# Recognizing a helical face and its neighboring strand

A helix that displays nonpolar side chains among charged ones poses a mixed problem: a binder must cover the hydrocarbon without leaving nearby charges stripped of water and unpaired. The target here, a four helix bundle protein from the Bacteroidota/Chlorobiota group, presents such a face beside a polar N-terminal strand.

Target sequence: MEKNNLCERLLKFAVDVILYLRTIKNSIETIDMKRQLVKSSTSSGANYEESQGSPTKPDAKTKIGISLKEMRESNYFLRIFNKLELGDINKNESLVKESVELKLILASIINKL

Starting nanobody (VHH): QLQLVESGGGLVQPGGSLRLSCEASGFTDSIDYEGWYRQAPGKQRELVAFILADGGLEYADSVKGRFTISRDNAKNTVYLQMNSLRPEDTAIYYCAAFVIRGSYASKYWGKGTPVTVSS

A model of the two together, with the target as the first chain:
Amino acid sequence: MEKNNLCERLLKFAVDVILYLRTIKNSIETIDMKRQLVKSSTSSGANYEESQGSPTKPDAKTKIGISLKEMRESNYFLRIFNKLELGDINKNESLVKESVELKLILASIINKL
Amino acid sequence: QLQLVESGGGLVQPGGSLRLSCEASGFTDSIDYEGWYRQAPGKQRELVAFILADGGLEYADSVKGRFTISRDNAKNTVYLQMNSLRPEDTAIYYCAAFVIRGSYASKYWGKGTPVTVSS
């Protein structure tokens, strides 16, 4: 059995995405996707963290919904980088797996609200 | 006591089919999502297919169109129908279940069932 704090897990995910992106050389083909992935991966964690201080359930649900949307976007870009074989493949594969797990967790939380 | 018990693994020729089962027992809370990982020798454990409590599905790109996950709630059993098997599908297949309480997710693992695809 494994038990994790989701706020800390989402923070670690964002950091690990940035560390992975450092293994990808900047080029015309990669710069925009790297910027978008940094934004989505950090926004996913930030929105979840803010939801924990929300004054109402509807406000919390809105923020968690944004967190899920951003995690889906993060998963998409990570899979593009996977298909292009960019950067450290072990880091990429771990992040693809983690992003799918985080999507499932966030979707399940939303369904219980 | 919480248990996930896999069955249905074995040796099969390329192009063949297998159906894996994972029976869950001892869970007092509803399982939020469950499904299958696999691990080939020397490789990282990878996600194969998952089903959420609301029926949502997730498949790895490498198995999409060949594998189908389903659930029988009356039997507390999740199935993985594996068709058009290839040698690269050779792995130990692990059942996993996730129970979410607040901001915490608990992950439970089965012991694994080996699948070998070879001539």

Residues are numbered sequentially along each chain, without an antibody numbering scheme. All structures are computer models, and all binding effects are predicted from them rather than measured. Each candidate is compared with its parent, the best design so far, and its swaps carry forward only if it improves on that parent.

## Y104S

Binder Tyr104, in CDR3, lies against target Lys3, Asn4 and Asn5. Once Y104S is made, the predicted interaction is preserved, and the parent stays. Serine only grazes target Lys3 and Asn4, which suggests that the tyrosine ring contributes little.

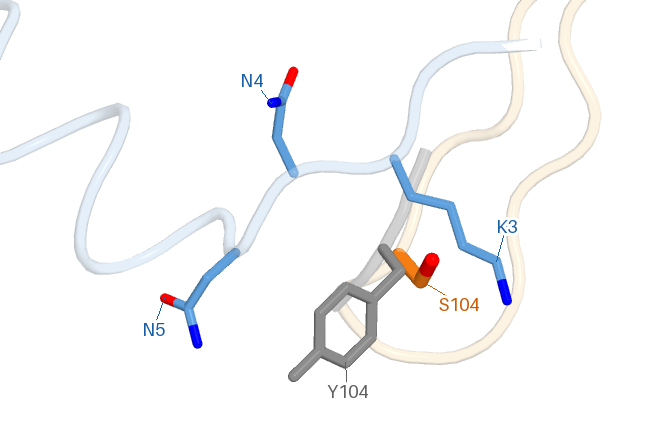
Y104S near target Lys3, Asn4 and Asn5, with the old side chain gray, the new one orange and target residues blue. Here and below, any dashes link polar atoms that lie close in one sampled model; the text counts only contacts that most of the models share.

## L52F/Y104W

Binder Leu52, in CDR2, touches target Leu104, while binder Tyr104 covers the strand. L52F/Y104W — predicted call: worse. Phenylalanine adds target Ala107 and tryptophan keeps the strand contacts, but binder Leu47 and Phe50 lose their packing on the helix. The ring at 52 may displace its neighbors, although neither swap is isolated.

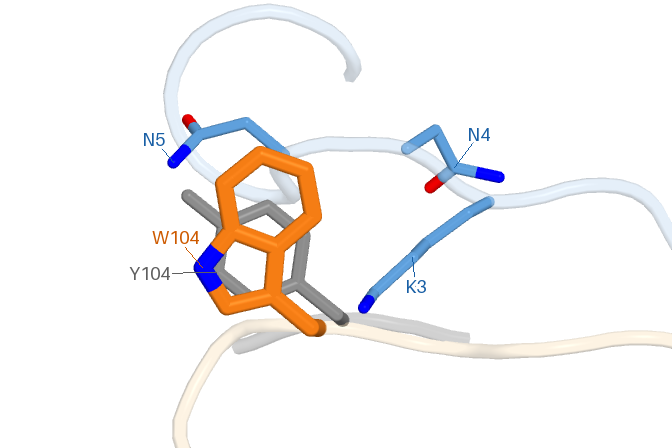
Y104W beside target Lys3, Asn4 and Asn5.

## L52V/S103A

Consider L52V/S103A, where binder Leu52 meets target Leu104 and CDR3 Ser103 hydrogen-bonds to target Tyr48 and Gln52. Relative to the parent, predicted affinity is lowered. Valine scarcely reaches the leucine, and alanine keeps only a backbone bond to target Leu6. Either loss could be responsible.

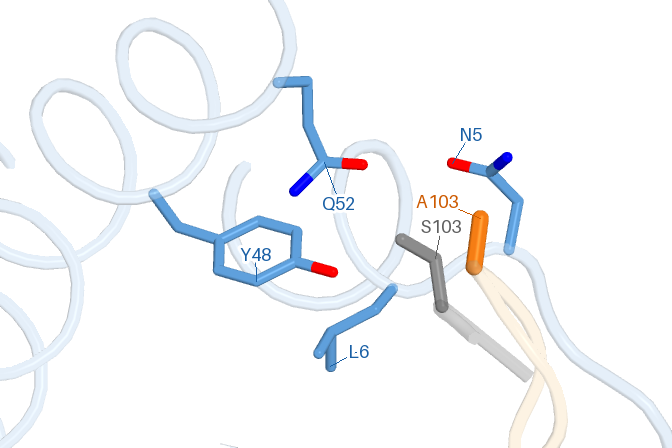
S103A among target Asn5, Leu6, Tyr48 and Gln52.

## S103N

Binder Ser103 links target Tyr48 and Gln52 with the backbone of target Leu6. Once S103N is made, the modelled interaction is strengthened, and this candidate becomes the parent. Asparagine trades the bond to target Gln52 for one to Asn5 and keeps the others. Its longer reach, with separate donor and acceptor atoms, probably suits this polar cluster.

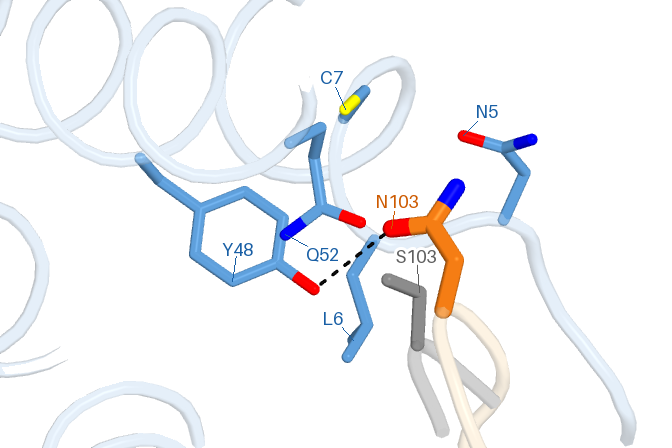
S103N among target Asn5, Leu6, Cys7, Tyr48 and Gln52.

## G102H

Binder Gly102, in CDR3, just brushes target Leu6 and Tyr48. For G102H, the computed call is worse. Histidine finds no lasting partner, and new hydrogen bonds elsewhere do not compensate. The contacts leave the decline unexplained, though the loop may need glycine's backbone freedom.

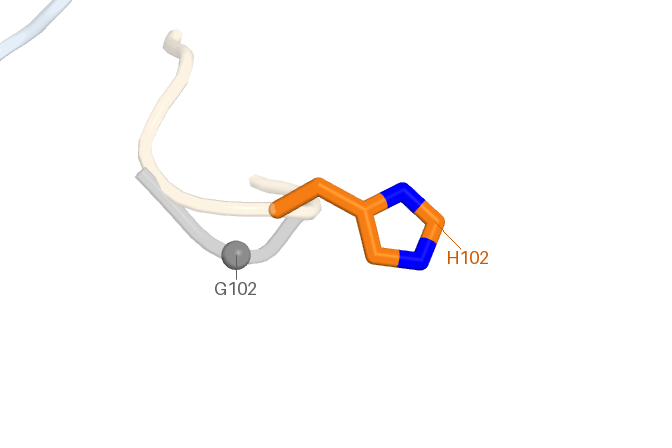
G102H, with no target residue near enough to draw.

## L52M

Consider L52M, which replaces the binder leucine resting on target Leu104. Expected affinity is neither raised nor lowered. Methionine keeps that contact and extends to target Ala107 and Ser108, but the cost of ordering a flexible chain may cancel the extra packing.

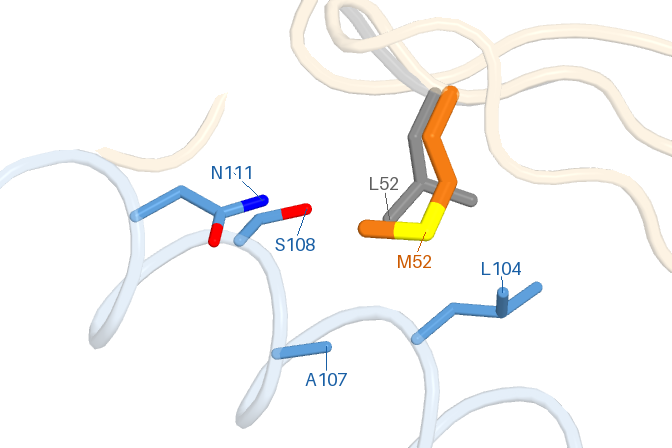
L52M beside target Leu104, Ala107, Ser108 and Asn111.

## D54N/Y104W

Binder Asp54, in CDR2, touches and hydrogen-bonds to target Asn111, and binder Tyr104 lies along the strand. With D54N/Y104W made, the predicted interaction is strengthened, and both swaps carry forward. The contacts are unchanged and do not explain the gain. A neutral amide may be cheaper to bury, or the larger ring may cover the strand better, but neither swap can be credited alone.

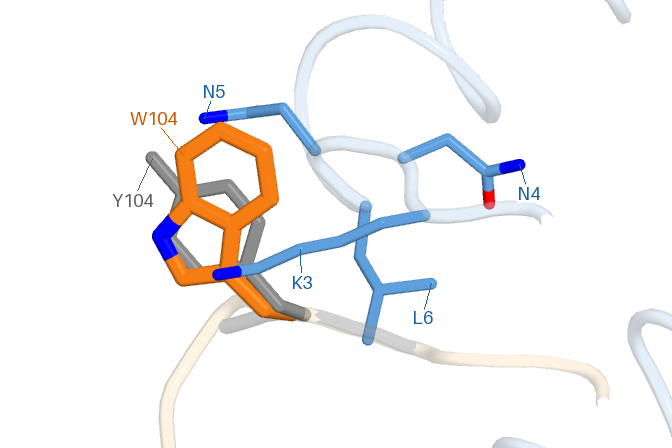
Y104W along target Lys3, Asn4, Asn5 and Leu6.

## A105V

Binder Ala105, in CDR3, pairs its backbone with target Asn4 and touches target Leu6. A105V — predicted call: better, giving a new parent. Valine retains the backbone bond and now rests on target Ile105, while binder Asn103 switches from target Asn5 to Gln52. A branched hydrocarbon plausibly suits both the extended backbone and the adjacent nonpolar surface.

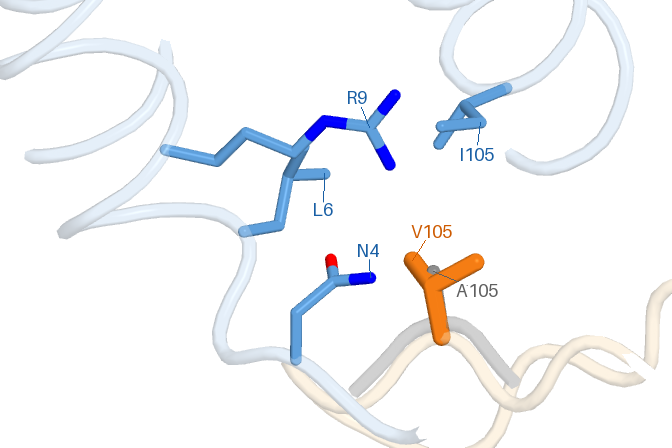
A105V near target Asn4, Leu6, Arg9 and Ile105.

## F50L

Consider F50L, which removes the CDR2 ring lying on target Leu104. Relative to the parent, predicted affinity is sharply lowered. Leucine still reaches the same partner, but binder Leu47 loses target Lys97 and Glu101, and binder Leu52 loses target Ala107. The broad ring appears to help seat this whole face of the nanobody.

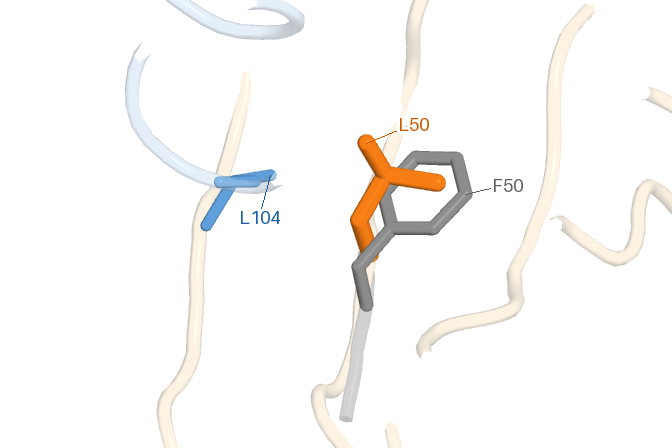
F50L against target Leu104.

## N103D

Binder Asn103 hydrogen-bonds to target Tyr48, Gln52 and the Leu6 backbone. Once N103D is made, the computed interaction is preserved, so asparagine stays. Aspartate gives up target Gln52 but adds bonds to Asn5 and the Cys7 backbone. These may only repay the cost of taking a charge out of water.

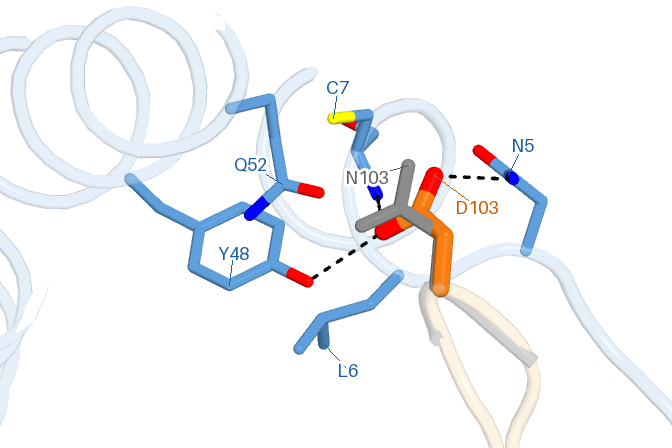
N103D among target Asn5, Leu6, Cys7, Tyr48 and Gln52.

## Y33H

Binder Tyr33, in CDR1, covers target Leu104 and Ile105. For Y33H, the predicted call is no difference. Histidine keeps both contacts and hydrogen-bonds to target Ser108, a gain perhaps offset by lost framework contacts with target Lys97 and Glu101.

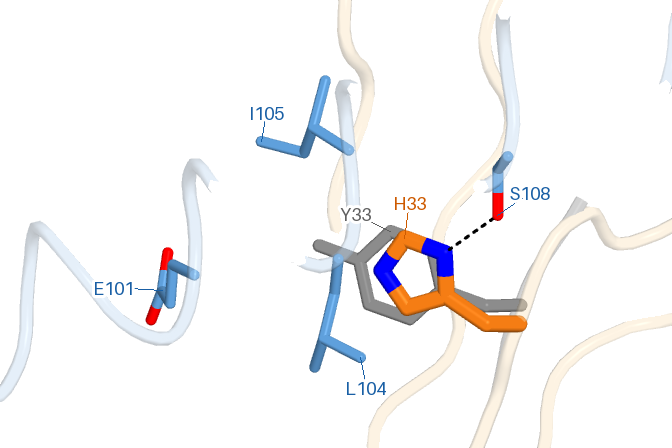
Y33H facing target Glu101, Leu104, Ile105 and Ser108.

## Y33R

Consider Y33R, at the same binder tyrosine over target Leu104 and Ile105. Modelled affinity falls far below the parent's. Arginine forms a salt bridge with target Glu101 but abandons Ile105, and binder Leu47 loses its helix contacts. The ion pair seems poor compensation for placing a charge over a nonpolar patch.

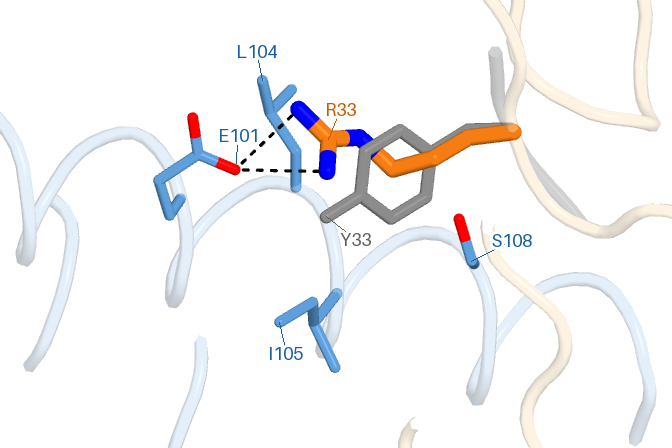
Y33R facing target Glu101, Leu104, Ile105 and Ser108.

## Y33I

The parent still sets its Tyr33 on target Leu104 and Ile105. Once Y33I is made, the predicted interaction is strengthened, and the swap is kept. Isoleucine touches both residues and target Ser108, while binder Phe98 gains target Glu101 and Ile105. A compact nonpolar side chain probably lets the surrounding loops settle closer.

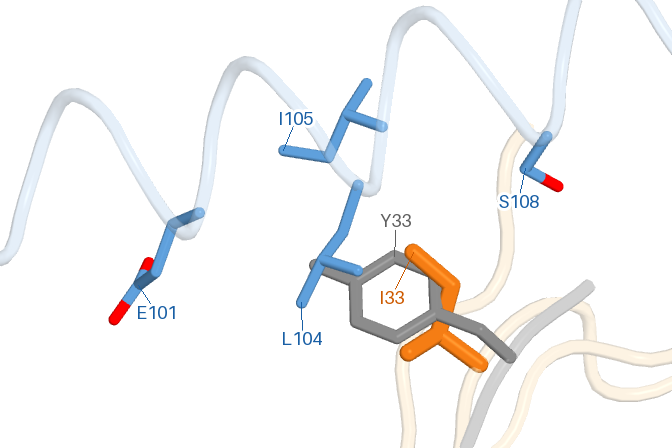
Y33I facing target Glu101, Leu104, Ile105 and Ser108.

## A53S

Binder Ala53, in CDR2, has no persistent contact with the target. A53S — computed call: no difference. Serine has none either, so its hydroxyl presumably stays outside the interface.

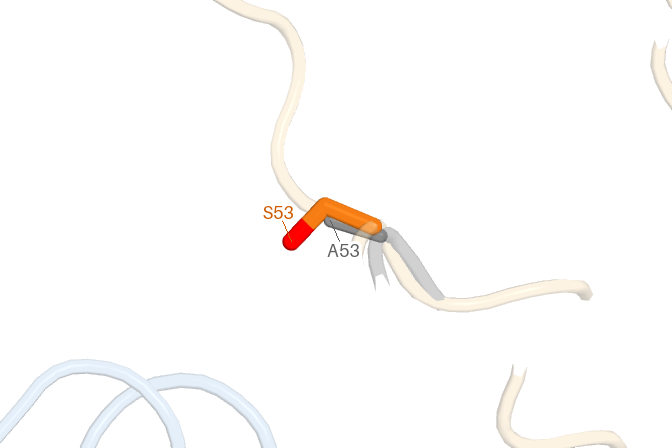
A53S, with no target residue near enough to draw.

## D32E

Consider D32E, which lengthens the CDR1 aspartate paired with target Lys112. Predicted affinity stays level with the parent's. Glutamate keeps the salt bridge and hydrogen-bonds to target Ser108, which binder Leu52 no longer touches. Either acid appears to serve.

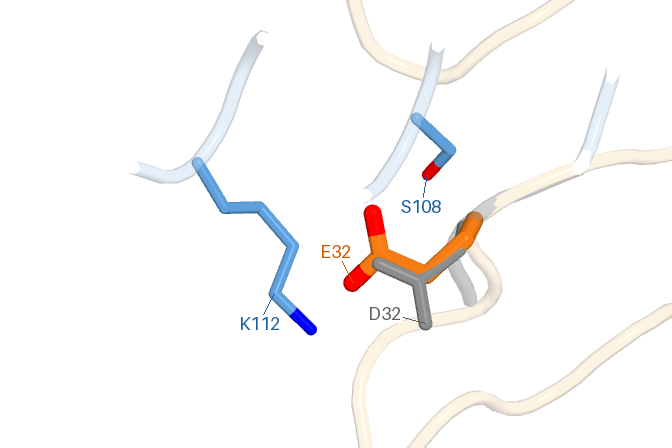
D32E beside target Ser108 and Lys112.

## G102Y/V105N

Binder Gly102 grazes target Tyr48, while binder Val105 touches target Ile105 and pairs with the target Asn4 backbone. Once G102Y/V105N is made, the modelled interaction is undermined. Tyrosine makes little contact, and asparagine adds hydrogen bonds to target Asn4 and Arg9 but leaves Ile105. Lost nonpolar packing, lost glycine flexibility or both may be the cause.

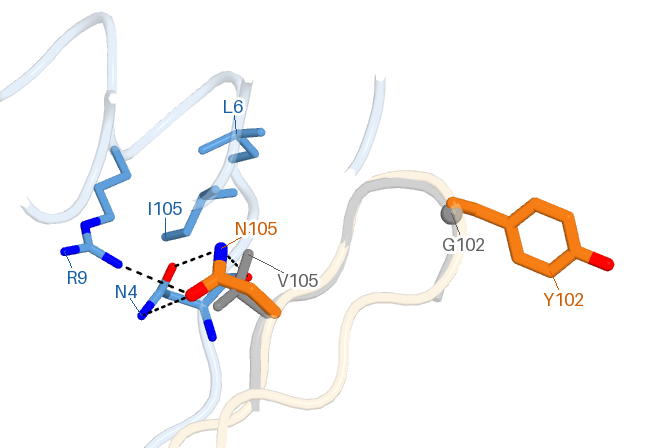
V105N and G102Y with target Asn4, Leu6, Arg9 and Ile105.

## E58S

Binder Glu58, in CDR2, lies across target Val100 and Leu104 and forms a salt bridge with target Lys103. For E58S, the predicted call is no difference. Serine retains only a glancing contact with the leucine. The lost ion pair may be worth little because water competes for both charges.

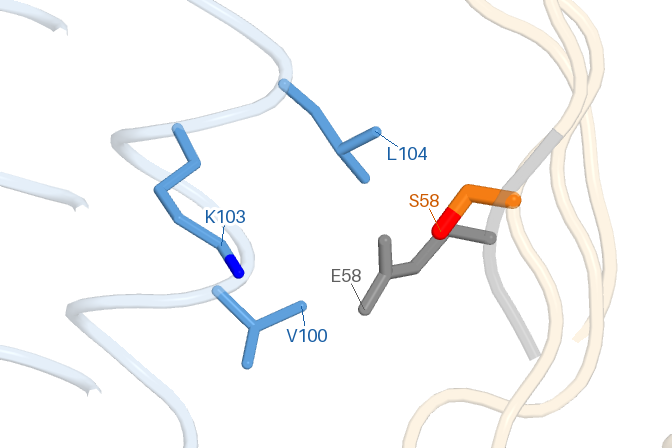
E58S near target Val100, Lys103 and Leu104.

## N54Q/F98K

Consider N54Q/F98K, where binder Asn54 now only skims target Asn111 and CDR3 Phe98 covers target Glu101 and Ile105. Relative to the parent, expected affinity is lowered. Glutamine makes fuller contact with target Asn111, while lysine forms a salt bridge with target Glu101 and loses Ile105. The trade recalls Y33R, though the paired swap prevents blaming lysine alone.

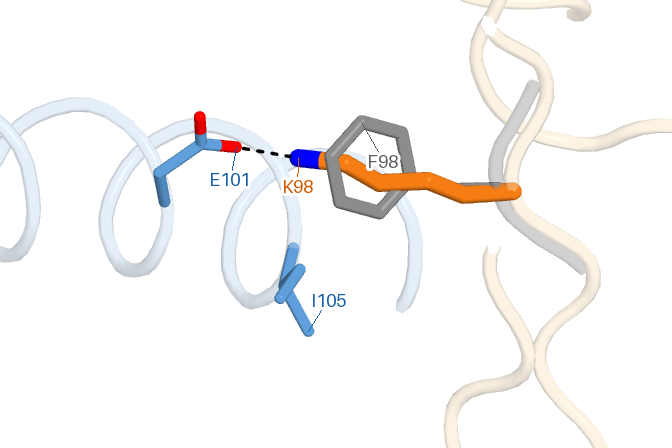
F98K beside target Glu101 and Ile105.

## The resulting design

The best candidate overall carries Y33I/D54N/S103N/Y104W/A105V. It is predicted to bind far better than the start, and its interface is modelled with confidence.

Final sequence: QLQLVESGGGLVQPGGSLRLSCEASGFTDSIDIEGWYRQAPGKQRELVAFILANGGLEYADSVKGRFTISRDNAKNTVYLQMNSLRPEDTAIYYCAAFVIRGNWVSKYWGKGTPVTVSS

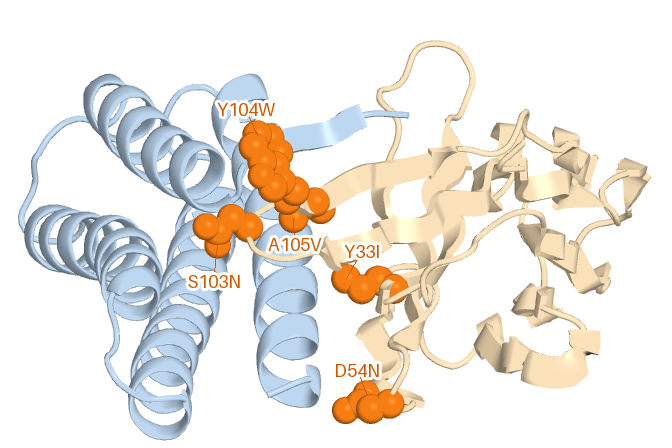
The whole final complex, with the target pale blue, the binder pale orange and side chains that differ from the start as orange spheres.

## What this target wants

Over target Leu104, Ile105 and their neighbors, the predictions favor fitted nonpolar side chains: isoleucine at binder position 33, phenylalanine at 50, valine at 105, leucine or methionine at 52 and, less certainly, phenylalanine at 98. At the target's N-terminal end they favor backbone pairing with CDR3, glycine at binder position 102, and asparagine or aspartate at 103 to hydrogen-bond with target Tyr48. Binder Asn54 and Trp104 are supported only as a pair, while positions 32, 53 and 58 tolerate the swaps tried.

The predictions argue against shrinking binder Phe50, adding bulk at binder Gly102, or giving up packing on target Ile105 for a salt bridge or extra hydrogen bonds.